# Mutating a minibinder against a MaoC-like domain protein

The target is a MaoC-like domain-containing protein from Actinomycetes.

Target sequence: MGEDNRLRAEDLPVGELIELGSQTVTRAEIIEFATQWDPQPFHIDADFARGTMFGDVIGSGLHTLAIFQRLAALNLYRQWAVVAGRAVRNVQLTAPLRPDTTVRATVRVDSVTPHSPGRSLVCKTGRVWHEDTVLMTVEFESYVLSRS

Starting minibinder: MSEEEERMAEVRALVNELSRRALDGDPEFTPEEVDAAIDVSFIYHMYEPSGEEKIRQYLKSFVEEKMAKIENKEGMAYKILREILALLQ

This is the structural model for those sequences.
């Protein structure tokens, strides 16, 4: 059985911008997600959405957040000794998620603070991008194991 | 690349710089300037696929309104908005 080689709170790179990879989001995926979780007409009904200022369906802000979390889980949290999420704060939406867009995600660890024996609170800022445009910025708090 | 395409690329770059500075917590930005940057970014990107004429139609007066409310006319937020407005004339 392999040893637990996951990074502890003390090992996390505070202040460094970390690339989390990318994901293409199709029109069908946007409609499917929103039909279940955010079924507003401008997310699911193309004829309705065409008449809005968006001009077409756009993805739910919740969908953009879910994409960030997926990329973080696959490409970051598997490497960290994560105990649990604590908070999702200050979600800012600055551009719409459009059909058939390839987005990428980044995260920066803002602080690591001792919380209790063997556990630290890690605050970080995540972003979802299309090319050089920020679609969303979000602050996350997670508990991560410490060595002490 | 056409002159129109180059102009819109410049507008896009300025809009993205404005929102990035606000989201990065630039200490020169007041809370009102942060809100303006976020709003301008959302409006610009909403109309971007519709082309320059729609961007001019909906963004120009919006930028003018935000600029009129900004107290520090020598600050970075105001200067970027002024450059955006000049390109939308």

Every structure and outcome here is a computed prediction, and no binding has been measured.

## Asp24→Phe, Phe42→Leu and Met46→Asp

We begin with three mutations. In the binder's first helix, Asp24 forms a salt bridge with target Arg127. In its second, Phe42 rests against target Phe54, Thr94 and Ala95, while Met46 lies on target Met53 and Phe54.

Predicted binding is greatly reduced, so the starting sequence remains our working design. The model cannot place this variant reliably. Losing a charge pair, shrinking an aromatic side chain and putting an acid against a hydrophobic surface could each contribute.

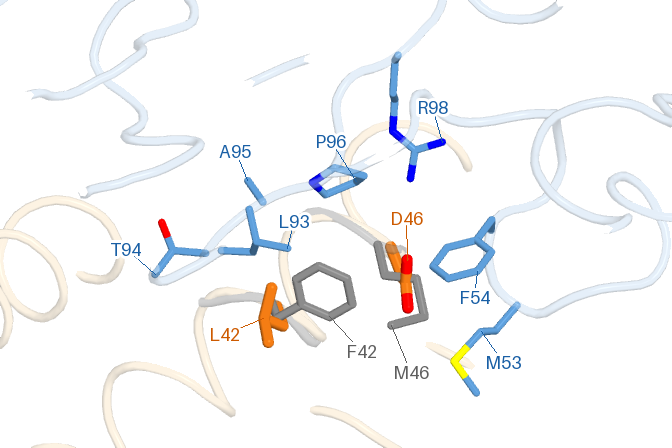
Phe42→Leu and Met46→Asp are laid onto the earlier pose near target Met53, Phe54 and Thr94, with old side chains gray, new ones orange and target residues blue. Dashes in these pictures mark polar contacts in a single prediction; the discussion ignores those that don't recur across predictions.

## Asp24→Asn

Now take position 24 alone. Asparagine is about the size of the aspartate that pairs with target Arg127, but it is neutral.

This variant is predicted to bind worse, and we leave it behind. Its placement is uncertain, but with shape so little altered, the missing negative charge is the likely cause.

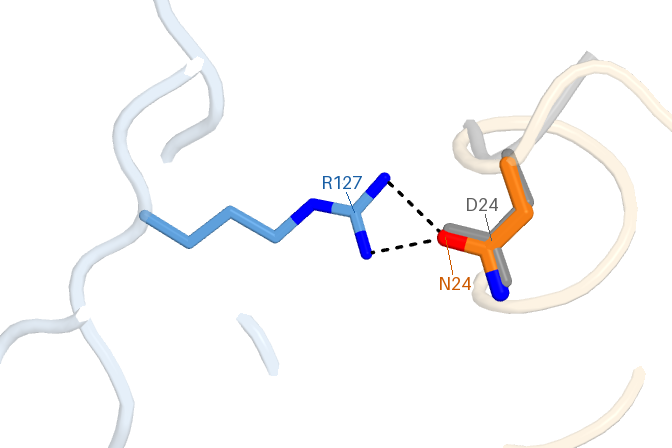
Asp24→Asn is shown beside target Arg127.

## Ser19→Met and Ala36→Asp

Ser19 sits in the binder's first helix and Ala36 in its second. Neither makes a consistent contact with the target.

Predicted binding is improved, and this becomes the working design. Met19 reaches target Thr94, while Asp36 stays clear of the interface. Meanwhile, binder Leu23 leaves Thr94, and binder Arg12 loses its salt bridge to target Asp132. The longer, nonpolar methionine plausibly fills space that serine cannot, though we cannot separate its effect from that of Asp36.

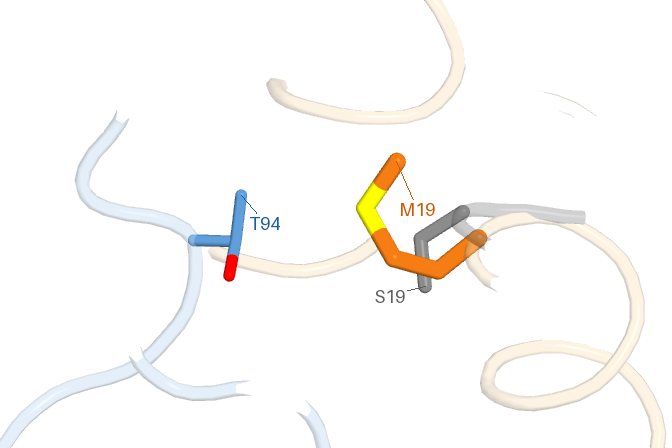
Ser19→Met is shown next to target Thr94.

## Asp24→Leu and His45→Gln

Here the binder's partner for target Arg127 becomes hydrophobic. We also replace His45, in the second helix, which lies against target Ala95 and Thr133 and hydrogen-bonds to target Arg98 through its backbone.

The pair is predicted to be severely damaging, and we keep neither. No dependable pose emerges. Leucine cannot form the salt bridge, and glutamine lacks histidine's flat ring, so either may be responsible.

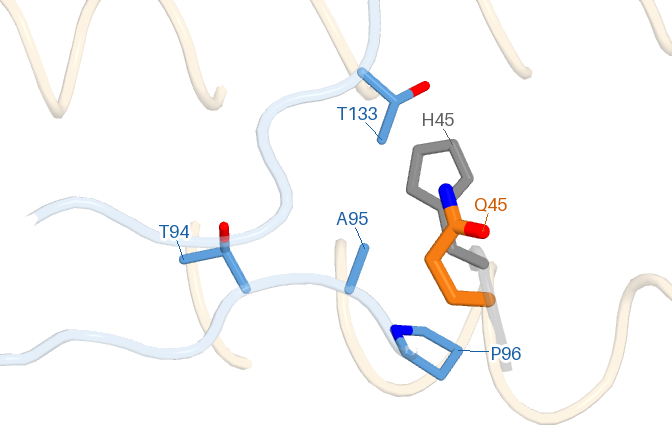
His45→Gln is shown among target Thr94, Ala95, Pro96 and Thr133.

## Asn16→Lys, His45→Tyr and Pro49→Gln

Asn16, in the binder's first helix, hydrogen-bonds to target Asp132 and Thr133. Binder His45 covers target Ala95 and Thr133, and binder Pro49 leans on target Arg98.

Together, these mutations are predicted to destabilize the complex, and the working design stands. Without a trustworthy pose we can only speculate, but all three new side chains are larger and may be hard to accommodate.

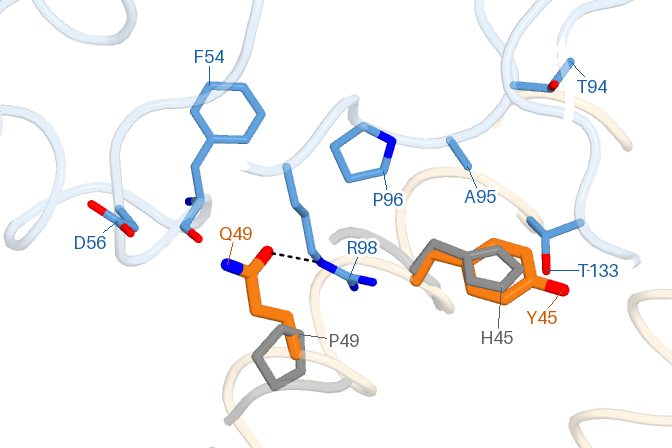
His45→Tyr and Pro49→Gln are shown near target Ala95, Pro96, Arg98 and Thr133.

## Asn16→Gln, Asp24→Arg and Ile38→Val

This variant lengthens the binder's amide at target Asp132 and Thr133 and reverses its charge opposite target Arg127. It also trims Ile38, a second-helix residue touching target Gln92 and Thr94.

It is predicted to bind far worse and is dropped. The binder finds no clear position. Arginine facing arginine is an obvious suspect, although the other two mutations may add to the loss.

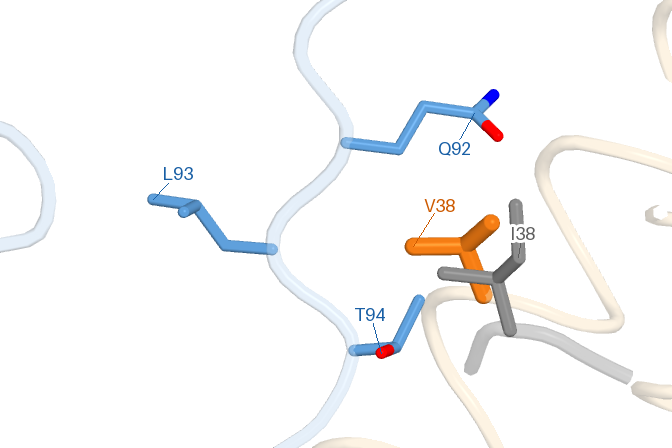
Ile38→Val is shown beside target Gln92, Leu93 and Thr94.

## Asn16→Glu and Leu23→Asn

Consider two positions in the binder's first helix. Asn16 bonds to target Asp132 and Thr133, and Leu23 now rests on Arg127, Val134 and Thr137, all in the target's strands.

Predicted binding is sharply reduced, so we move on without them. The geometry is unresolved. Glutamate would bring an acid close to Asp132, and asparagine would offer the strands much less nonpolar surface than leucine does.

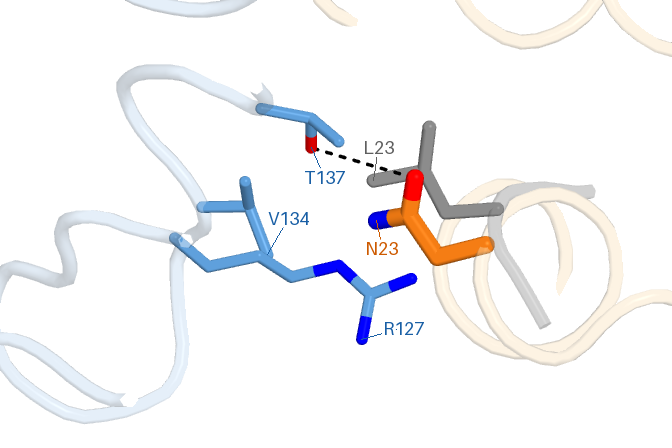
Leu23→Asn is shown against target Arg127, Val134 and Thr137.

## Asp24→Asn, Tyr47→Ala and Pro49→Arg

We again neutralize the binder's partner for target Arg127. In the second helix we also replace Tyr47, which touches target Met53, and Pro49, which touches target Arg98.

The combination is predicted to be damaging and is not carried forward. This time we have a pose to read. Asn24 hydrogen-bonds to Arg127, Ala47 only grazes Met53, and Arg49 packs against Arg98, bringing like charges together. Binder Arg12 regains target Asp132, and binder Tyr58 reaches Met53. Since Asp24→Asn also loses ground alone, we cannot say what the other two cost.

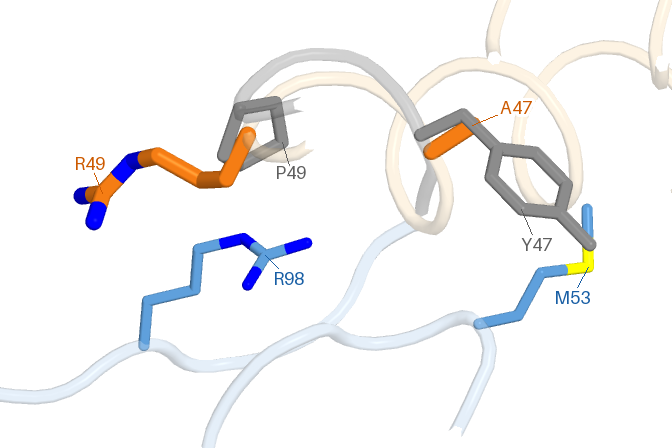
Pro49→Arg and Tyr47→Ala are shown with target Arg98 and Met53.

## Asn16→Tyr, Leu23→Ile and Ser41→Met

Binder Asn16 bonds to target Asp132 and Thr133, and binder Leu23 lies across the target's strands. The third site, Ser41 in the binder's second helix, hydrogen-bonds to the backbone of target Thr94.

We get a large reduction in predicted binding and keep the working design. The model settles on no convincing arrangement. Tyrosine adds bulk, isoleucine moves a branch point, and methionine removes a hydroxyl, any of which could disturb the fit.

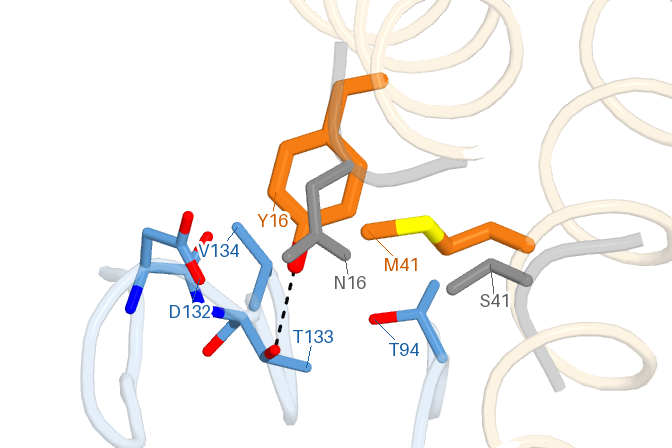
Asn16→Tyr and Ser41→Met are shown near target Thr94, Asp132, Thr133 and Val134.

## Asn16→Tyr

Let's isolate one of those mutations, replacing only the small binder amide that bonds to target Asp132 and Thr133.

On its own it is predicted to strongly destabilize the complex, and Asn16 stays. Again the pose is unreliable. A rigid ring probably cannot reproduce asparagine's short-range hydrogen bonds. This mutation could account for the previous result, which therefore tells us little about Ile23 or Met41.

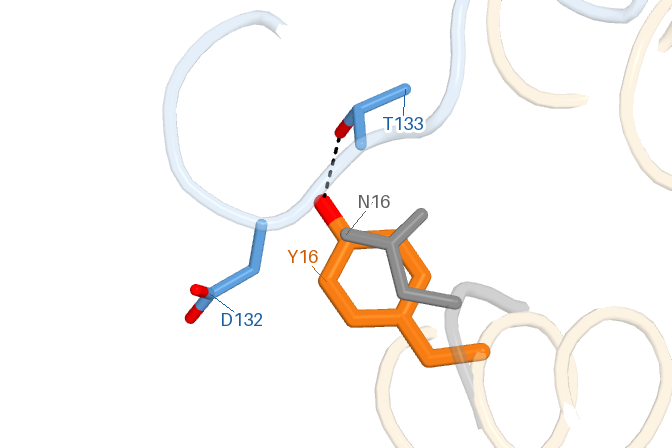
Asn16→Tyr is shown beside target Asp132 and Thr133.

## Asn16→Gln and Leu23→Glu

Glutamine keeps the binder's amide opposite target Asp132 and Thr133 but extends it by one carbon. Glutamate replaces the binder leucine on target Arg127, Val134 and Thr137.

The variant is predicted to bind much worse, and we discard it. There is no credible pose to inspect. The longer amide may overshoot its partners, and an acid may sit poorly on Val134 even with Arg127 nearby.

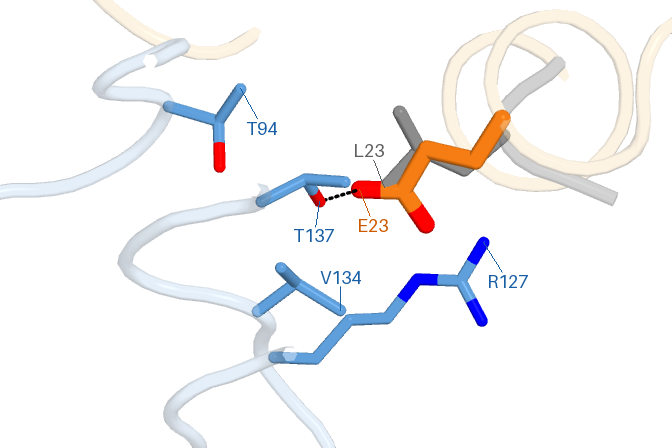
Leu23→Glu is shown among target Thr94, Arg127, Val134 and Thr137.

## Phe42→Trp

Back in the binder's second helix, Phe42 nestles against target loop residues Phe54, Thr94, Ala95 and Pro96. Tryptophan offers a larger ring system with an NH group.

Predicted binding is greatly improved, and we have a new working design. Trp42 keeps those partners, extends to target Leu93 and hydrogen-bonds to its backbone. Binder His45 picks up target Pro96, while binder Ile38 leaves Thr94. Here the credit belongs to a single mutation, probably because the indole both fills the site and satisfies a backbone carbonyl.

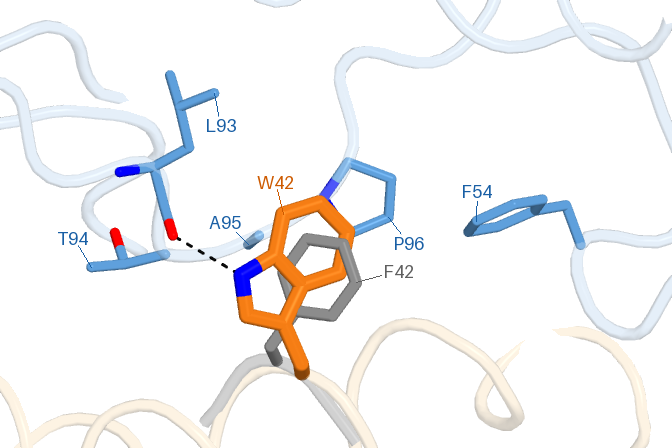
Phe42→Trp is shown with target Phe54, Leu93, Thr94, Ala95 and Pro96.

## Asn16→Glu, Asp24→Arg and Tyr44→Phe

Binder Asn16 now bonds to the backbone and side chain of target Asp132, as well as to Thr133. Binder Asp24 still pairs with target Arg127, and Tyr44, in the second helix, has no regular target partner.

These mutations are predicted to be highly damaging, so none is kept. Glu16 retains a bond to Thr133 but puts its negative charge beside Asp132. Neither Arg24 nor Phe44 engages the target, though binder Ile38 gains contact with target Gln92 and Thr94. Repulsion and the lost salt bridge are the likeliest explanations.

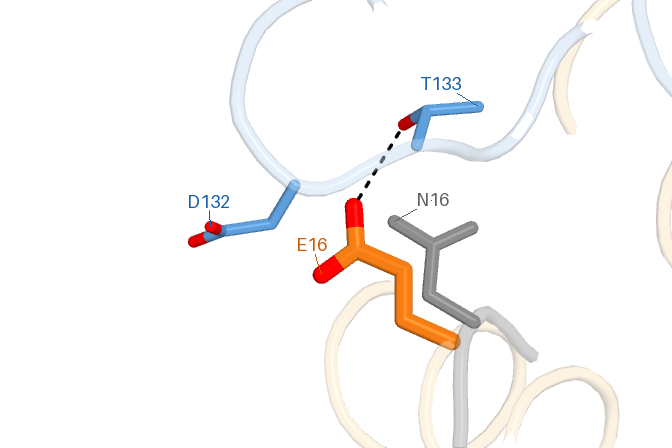
Asn16→Glu is shown beside target Asp132 and Thr133.

## Tyr47→Leu, Ile70→Ala and Met76→Arg

Of these binder residues, only Tyr47 steadily touches the target, at Met53. Ile70 is in a loop and Met76 in the fourth helix.

The set is predicted to be advantageous, and all three join the working design. Leu47 keeps the Met53 contact, while Ala70 and Arg76 remain off the interface. Binder Tyr58, in the third helix, now reaches Met53 too, and binder Ile38 meets target Gln92. Leucine may leave room for Tyr58, which also moves in with the Ala47 variant, but no single mutation can claim the gain.

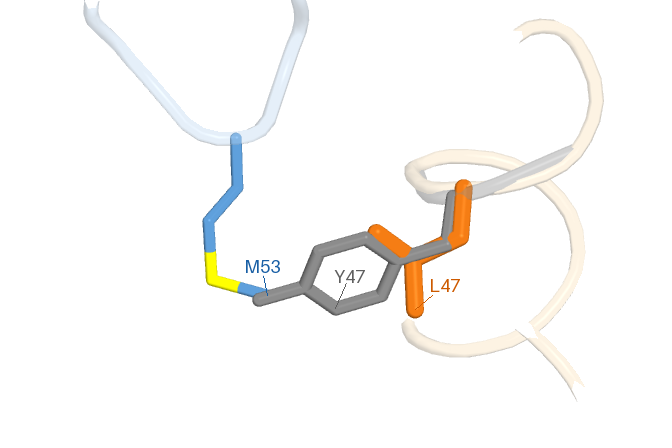
Tyr47→Leu is shown against target Met53.

## Arg12→Asn and Asn16→Lys

In the working design, first-helix Arg12 forms salt bridges with target Glu131 and Asp132 and a hydrogen bond with Thr133. One turn along, binder Asn16 also holds Asp132 and Thr133.

Predicted binding is heavily reduced, and both original residues stay. Asn12 makes no lasting contact. Lys16 does form a salt bridge with Asp132, but asparagine's hydrogen bonds are gone. The new charge pair, even with binder Ile38 returning to target Thr94, apparently cannot replace that network.

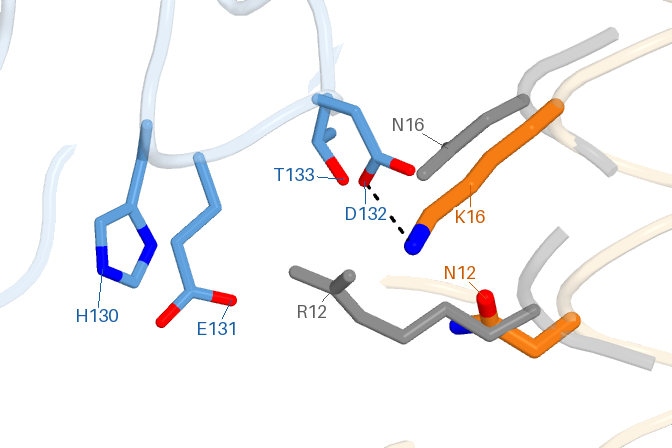
Asn16→Lys and Arg12→Asn are shown near target His130, Glu131, Asp132 and Thr133.

## Asn16→Glu and Pro49→Asp

Here we put acids in place of binder Asn16, at target Asp132 and Thr133, and binder Pro49, on target Arg98.

The result is predicted to bind far worse, leaving the working design as it is. Glu16 holds Thr133 but loses Asp132. Asp49 merely brushes Arg98, without the salt bridge you might expect. Binder Arg20 gains a hydrogen bond to the Asp132 backbone, while binder Arg12 loses target Glu131. Disruption around this acidic turn probably matters, as may the loss of proline's packing.

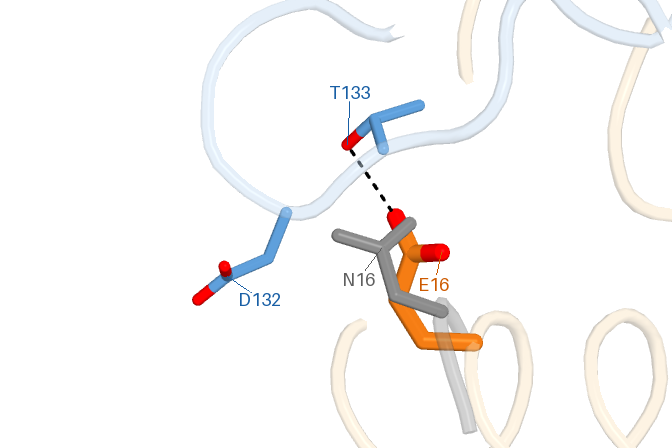
Asn16→Glu is shown with target Asp132 and Thr133.

## His45→Met

Binder His45 lies against target Ala95, Pro96 and Thr133, with its backbone bonded to Arg98. Methionine exchanges its ring for a flexible, nonpolar chain.

This mutation is predicted to destabilize the complex, so histidine stays. Met45 keeps all the same partners, and the contacts do not explain the loss.

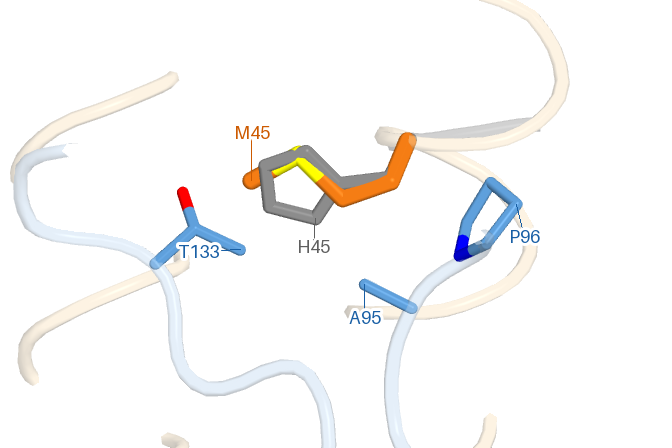
His45→Met is shown among target Ala95, Pro96 and Thr133.

## Ser19→Met, Ala36→Asp, Phe42→Trp, Tyr47→Leu, Ile70→Ala and Met76→Arg

The best design carries these six mutations. It is predicted to bind far better than the start, and its interface is modelled with confidence.

Final sequence: MSEEEERMAEVRALVNELMRRALDGDPEFTPEEVDDAIDVSWIYHMLEPSGEEKIRQYLKSFVEEKMAKAENKEGRAYKILREILALLQ

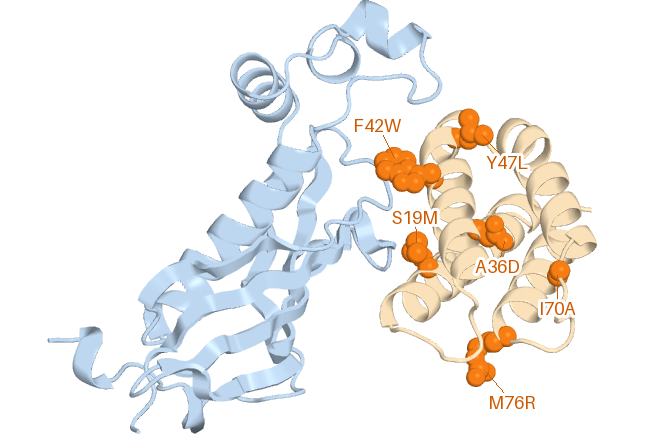
The final complex is shown with the target pale blue, the binder pale orange and side chains that differ from the start as orange spheres.

So what does this target want? From the binder's first helix, the predictions favor matched polar groups: arginine at 12 for target Glu131 and Asp132, asparagine at 16 for Asp132 and Thr133, and aspartate at 24 for Arg127. Among these sit nonpolar side chains, with Met19 on target Thr94 and Leu23 on Val134 and Thr137.

From the second helix, they favor close packing against the target's loops. The clearest gain is tryptophan at 42, a large aromatic that also bonds to the backbone of target Leu93. Histidine is preferred over methionine at 45. Binder Met46, Leu47 and Tyr58 cover target Met53, while binder Ile38, Ser41 and Pro49 meet target Gln92, Thr94 and Arg98 respectively, though none of these is tested alone.

The predictions argue against removing the charge at 24 or placing a longer or bulkier residue at 16. They also caution against like charges facing each other and polar residues at 23, although that evidence comes from combined mutations.